Scientist: The target is the medium/long-chain acyl-CoA thioesterase YigI from Actinomycetes: MADDAIVVAQQVLDSQPFSQMLGTRLTRWNAEGITLELDVRPDLLQQHGFVHGGVLCYLADNAVTFAAGQVLGTSVLTASVNLHYLRPAKGEVVIARATTQAKTSGRAVATVEIYAATGGKEYLCAAGSGTVSAIRSEESTSSR

The starting design is a 63-residue minibinder: SFTPEELASIDEVAREFLEMYRQNPGLYPTRASVIRALKKAARGVPSARGARIVERLRELLAQ

This is the structural model for those sequences.
Amino acid sequence: MADDAIVVAQQVLDSQPFSQMLGTRLTRWNAEGITLELDVRPDLLQQHGFVHGGVLCYLADNAVTFAAGQVLGTSVLTASVNLHYLRPAKGEVVIARATTQAKTSGRAVATVEIYAATGGKEYLCAAGSGTVSAIRSEESTSSR
Amino acid sequence: SFTPEELASIDEVAREFLEMYRQNPGLYPTRASVIRALKKAARGVPSARGARIVERLRELLAQ
Repeated sequence: MADDAIVVAQQVLDSQPFSQMLGTRLTRWNAEGITLELDVRPDLLQQHGFVHGGVLCYLADNAVTFAAGQVLGTSVLTASVNLHYLRPAKGEVVIARATTQAKTSGRAVATVEIYAATGGKEYLCAAGSGTVSAIRSEESTSSR
Repeated sequence: SFTPEELASIDEVAREFLEMYRQNPGLYPTRASVIRALKKAARGVPSARGARIVERLRELLAQ
């Protein structure tokens, strides 16, 4: 549909101070979904040397929102995120892959999987879903 | 060169950047600043496509 919409998505990411601080990159944007990646640094670790669960939650939140943005547009807010931690995340890169599963005119549901990777080898660390709502004015939320 | 569908997509993106510019003066204090932001964000698309989006935004800003 809108291959050029990646340009808007990239600017949304570039305008997020928190994502810029973390170094999050948008590495895939196509009909099958989106991918966000970030490099693991010591300041992202929890006390046992794994990637902090809060970083994984951030990636899930942002990834479901970007996936939903493919079908709702750029003016959106996350309404809910649910994430299940399956394995401790240890690696050089953390990867979030998200896909929109369903939508209405003002809301979408997306799923997300979080992977930890080293040397191109990756394993699943967490999985979840979220809902995302369009934040449009009441008078412009639908065509008339 | 570009099909009507591609031109419509290019116009849609340019109009999104125009809206960002108009709604966020602290982030985009000048027309040049939003054009730089677009050029940076467009590095992931083919250069001819990115250049056309920039051209369209310049046209819209001039209106």

Where do they meet?

Colleague: Mainly along a helix near the target's N-terminus. Binder V13, F17, A41, A42 and V45 gather around its hydrophobic V7 and V8. Binder S9 and R49 engage the target's acidic D4, M20 and Y28 meet target Q11, and E16 reaches target V8 and T74. All the structures and binding effects here are computed, and would need experiments to confirm them.

Scientist: Call the best design at each point the parent. What happens with E16->D and R49->V together?

Colleague: That variant is predicted to bind far worse. In the parent, E16 rests against target V8 and hydrogen-bonds to T74, while R49 forms a salt bridge with target D4. The variant has no reliable placement. Aspartate has less reach and valine has no charge, so either change could be responsible.

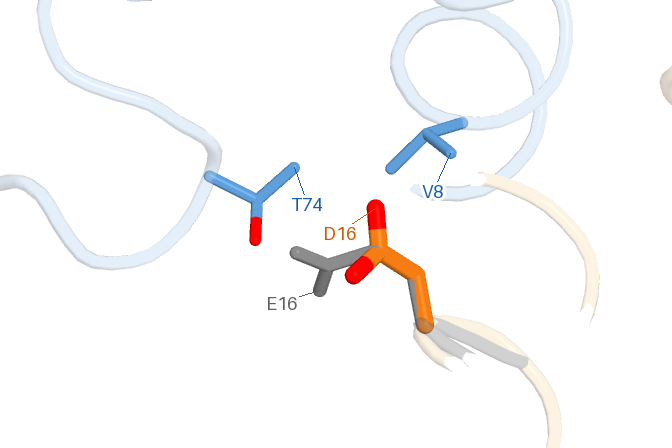
Binder E16->D beside target V8 and T74, overlaid on the parent's pose, with the old side chain gray, the new one orange and target residues blue. Here and below, any dashes link polar atoms that lie close in one sampled model; the text follows the consensus of the predictions, so the two can differ.

Scientist: What about I10->R, in the binder's first helix?

Colleague: It is predicted to destabilize the complex severely. I10 only grazes target D4, and with arginine the binder's position becomes uncertain. A positive charge near an aspartate might look attractive, and the contacts don't explain the loss.

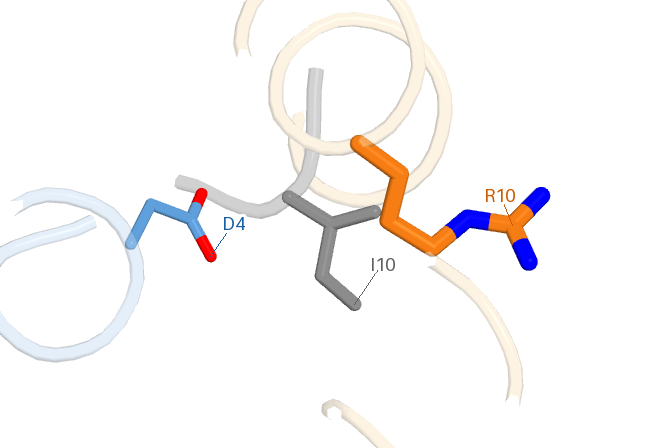
Binder I10->R near target D4.

Scientist: And Y28->F, in the loop after that helix?

Colleague: Predicted binding is much worse. The parent's tyrosine hydrogen-bonds to target Q11, whereas the variant finds no dependable pose. Phenylalanine keeps the ring and lacks only the hydroxyl, which suggests that this polar link matters.

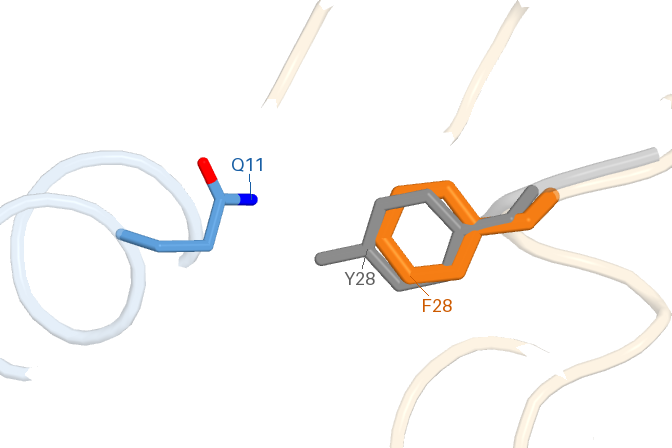
Binder Y28->F with target Q11, overlaid on the parent's pose.

Scientist: How does R49->K, in the third helix, fare?

Colleague: It is predicted to bind better, and becomes the parent. Like arginine, lysine lies against target D4 and forms a salt bridge with it. The charge pairing survives, though the contacts don't show why lysine comes out ahead.

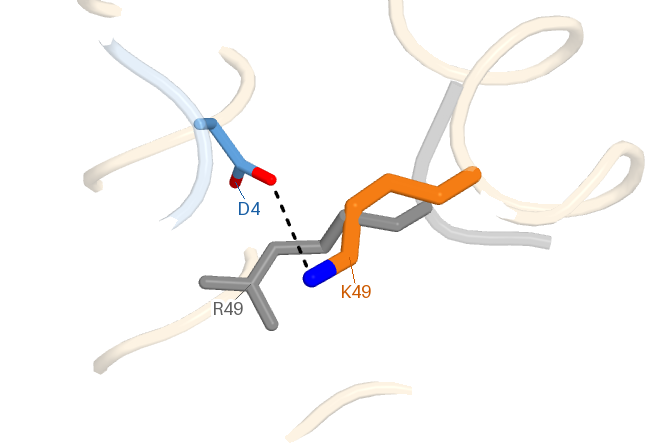
Binder R49->K beside target D4.

Scientist: With K49 in place, what does A41->L do?

Colleague: The complex is predicted to be far less stable. A41, in the second helix, sits against target Q10 and Q11, and with leucine no clear binding arrangement emerges. The helices probably approach too closely here for a larger side chain.

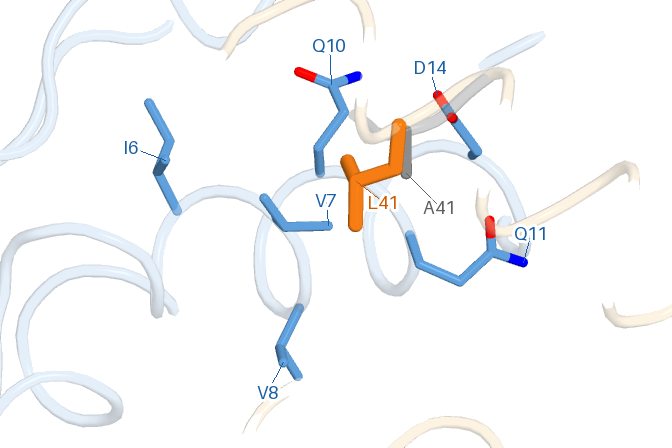
Binder A41->L among target residues including V7, Q10 and Q11, overlaid on the parent's pose.

Scientist: Suppose the change is K49->Y.

Colleague: Then the design is predicted to bind much worse. K49 pairs with target D4, and the tyrosine variant cannot be placed with confidence. A neutral ring cannot form that salt bridge, which is a likely cause.

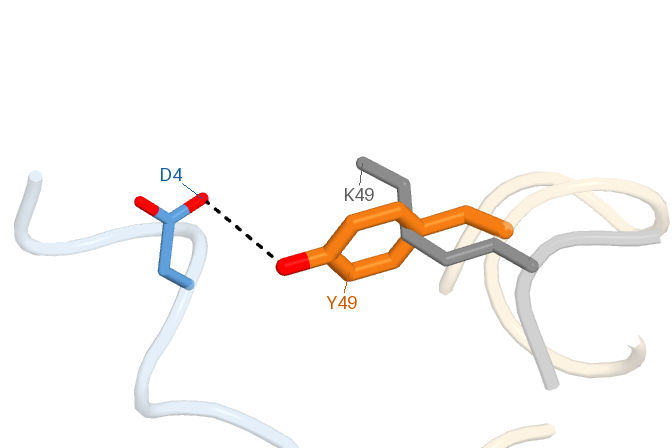
Binder K49->Y beside target D4.

Scientist: What comes of combining V13->R and A37->H?

Colleague: Together they are predicted to destabilize the complex greatly. V13 nestles against target D4, V7 and V8, while A37 in the second helix only brushes target Q11. The variant's pose is unresolved. A long, charged arginine may fit poorly against the valines, but the histidine could contribute too.

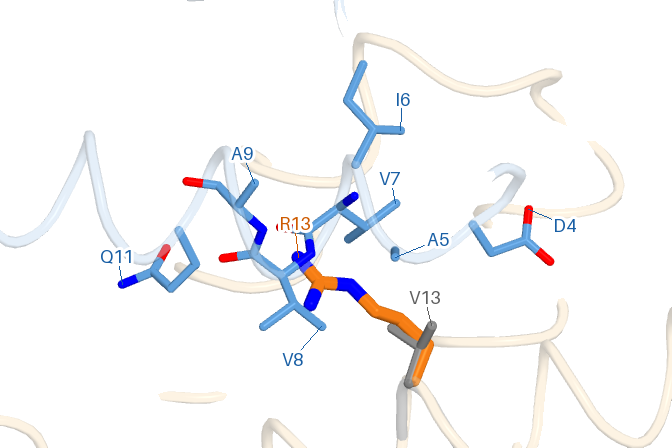
Binder V13->R among target residues including D4, V7 and V8, overlaid on the parent's pose.

Scientist: And M20->R, further along the first helix?

Colleague: This one is predicted to bind far worse. Methionine lies against target Q11, and arginine leaves no trustworthy pose to inspect. The spot may suit a flexible, nonpolar side chain better than a charged group that is costly to shield from water.

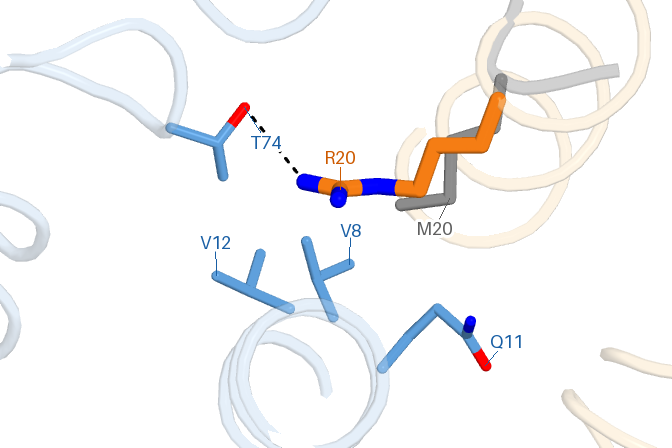
Binder M20->R with target V8, Q11, V12 and T74.

Scientist: How about S9->K with Y28->N?

Colleague: Binding is predicted to be much worse. In the parent, S9 hydrogen-bonds to target D4 and Y28 to target Q11, while the variant has no well-defined placement. Lysine may be too long for serine's role, and asparagine too short for tyrosine's. Their effects can't be separated here.

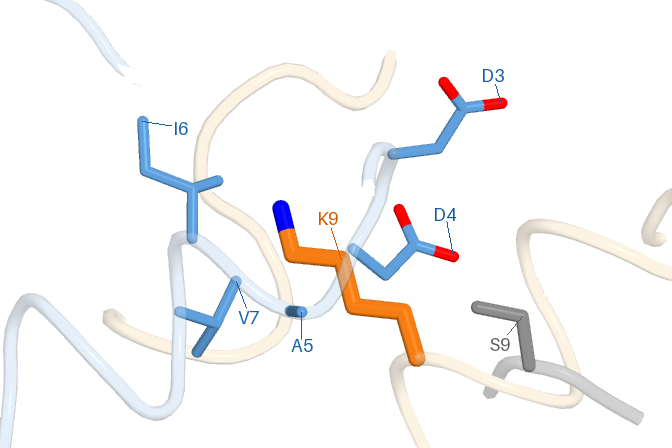
Binder S9->K near target D4 and its neighbors, overlaid on the parent's pose.

Scientist: What do E16->Q and G44->K do together?

Colleague: They are predicted to stabilize the complex, and both carry forward. Position 16 touches target V8 before and after, and its hydrogen bond to target T74 is already absent in this parent. G44, in the second helix, has no consistent contact, but K44 lies along target I6 and Q10 and hydrogen-bonds to the backbone of target L26. Lysine offers both a hydrocarbon stem for packing and an amino tip that can reach a backbone carbonyl. That plausibly helps, though neither change appears alone, so neither can take the credit.

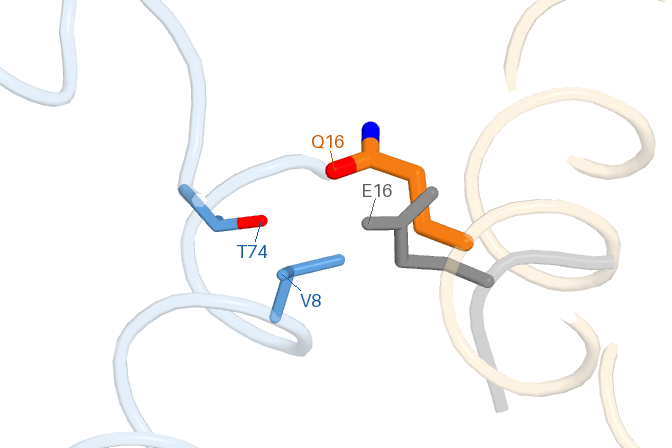
Binder E16->Q with target V8 and T74.

Scientist: On that parent, what is the effect of A41->T?

Colleague: It is predicted to bind far worse. Alanine fits against target V7, Q10 and Q11, and threonine gives no convincing pose. Since both nonpolar leucine and polar threonine fare badly, size looks like the shared problem.

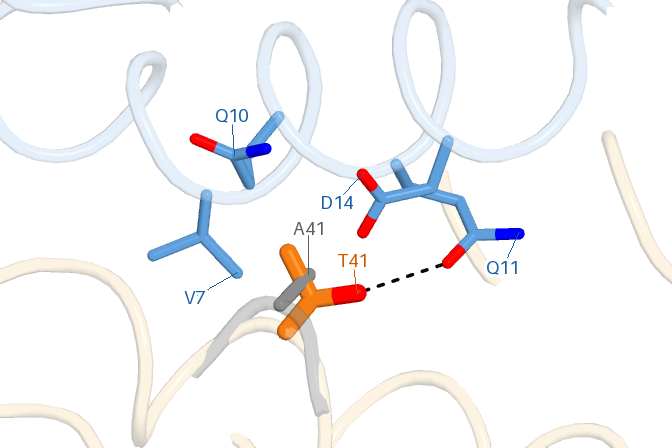
Binder A41->T with target V7, Q10, Q11 and D14.

Scientist: And I53->M, in the third helix?

Colleague: The variant is predicted to bind better and takes over as parent. Isoleucine hardly reaches target V7, whereas methionine settles against both D4 and V7. Binder S9 also gains packing against target D4. The longer, unbranched side chain probably fills space that isoleucine leaves open.

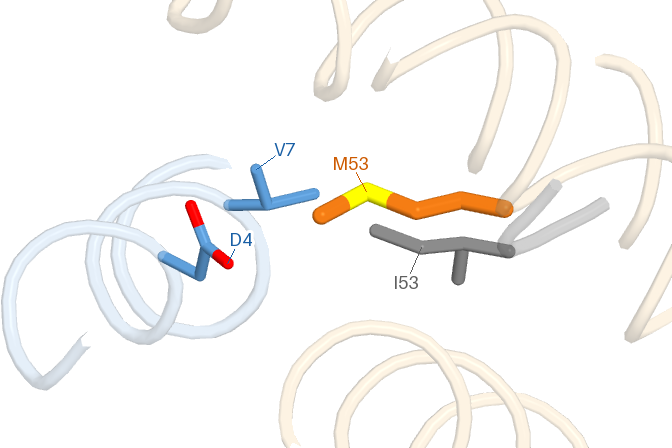
Binder I53->M with target D4 and V7.

Scientist: What about L27->M, in the loop between the first two helices?

Colleague: Predicted binding is about the same, so L27 stays. Leucine skims target S15, and methionine makes fuller contact with it. Nonpolar packing against a small polar residue at the edge of the site may simply be worth little.

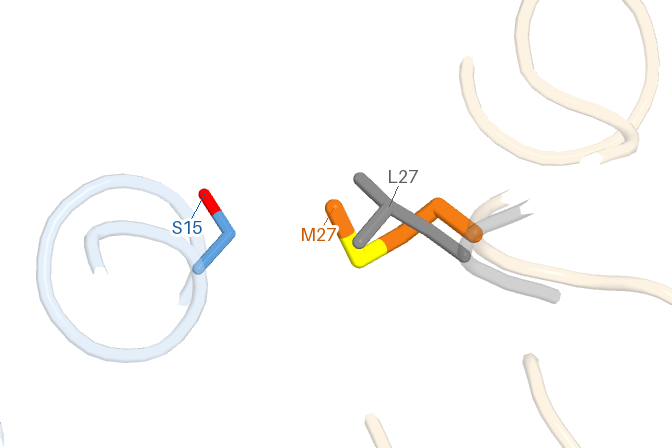
Binder L27->M beside target S15.

Scientist: What if K49->R restores the starting residue?

Colleague: The complex is predicted to be about as stable, and the parent keeps K49. Both residues pack against target D4 and form the salt bridge. With arginine, S9 no longer packs against target D4, nor V13 against target V8, at no evident cost. Lysine's earlier advantage may depend on the surrounding sequence.

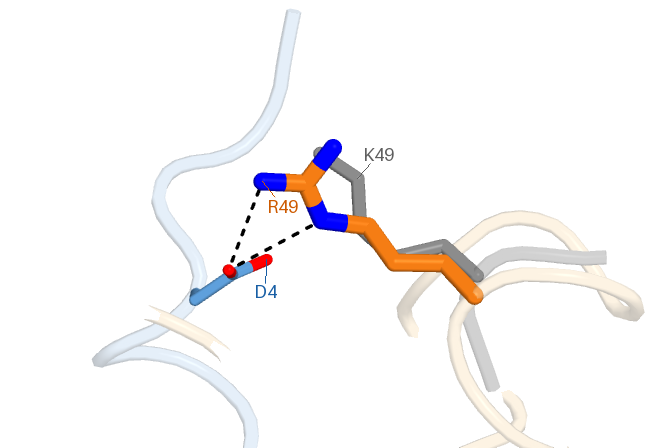
Binder K49->R beside target D4.

Scientist: How does A42->L, in the second helix, turn out?

Colleague: It is predicted to destabilize the complex strongly. In this parent, alanine makes only glancing contact with target V7. Leucine does pack against it, but V13 loses its contact with target V8, and K44 with target Q10. The added bulk seems to gain a local contact by disturbing the wider fit.

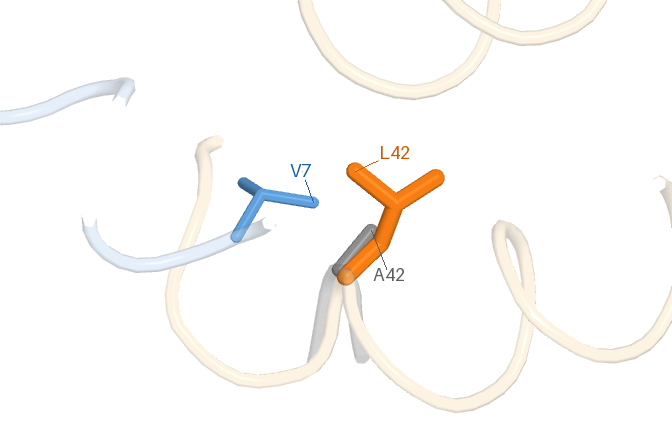
Binder A42->L beside target V7.

Scientist: And K49->Y, now with Q16, K44 and M53 present?

Colleague: Again it is predicted to bind far worse. This time tyrosine rests against target D4, but the salt bridge is gone. Set beside lysine and arginine, that suggests position 49 needs a positive charge as well as contact.

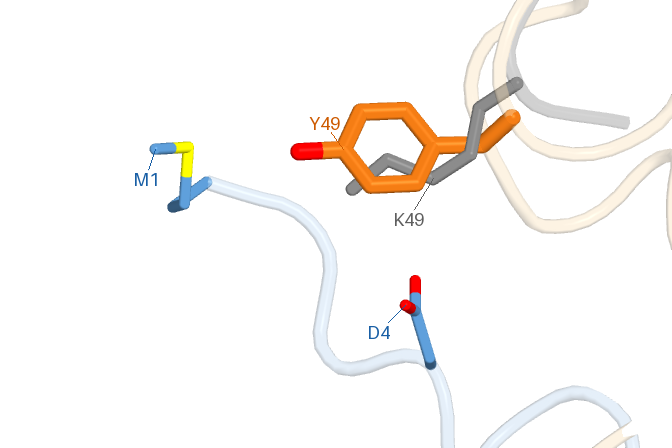
Binder K49->Y with target M1 and D4.

Scientist: Which design comes out best overall?

Colleague: The one carrying E16->Q, G44->K, R49->K and I53->M. It is predicted to bind far better than the start, with a confidently modelled interface: SFTPEELASIDEVARQFLEMYRQNPGLYPTRASVIRALKKAARKVPSAKGARMVERLRELLAQ

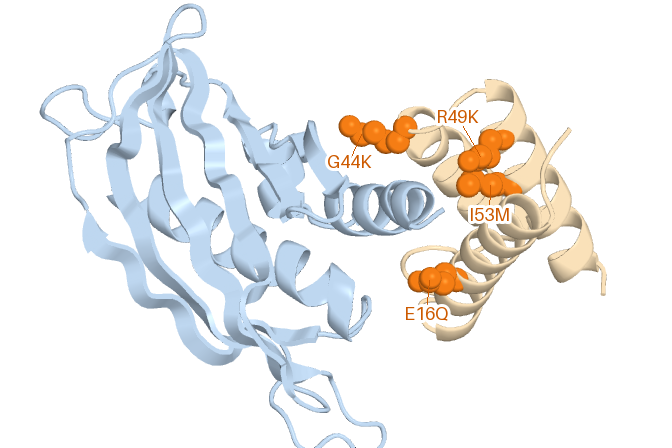
The whole final complex, with the target pale blue, the binder pale orange and side chains that differ from the start shown as orange spheres.

Scientist: So what does this target want from a binder?

Colleague: The predictions favor a close nonpolar cover over target V7 and V8, supplied by binder V13, F17, V45 and a flexible M53, with small alanines at 41 and 42. Around it, they favor a positive side chain at 49 and a hydrogen-bonding S9 for target D4, plus M20 and the hydroxyl of Y28 for target Q11. K44, reaching target I6, Q10 and the L26 backbone, is favored in combination with Q16.

They argue against enlarging binder positions 41 or 42, removing the charge at 49 or the hydroxyl at 28, and placing arginine at 10, 20 or possibly 13. An added contact appears most useful when it leaves the rest of the fit intact.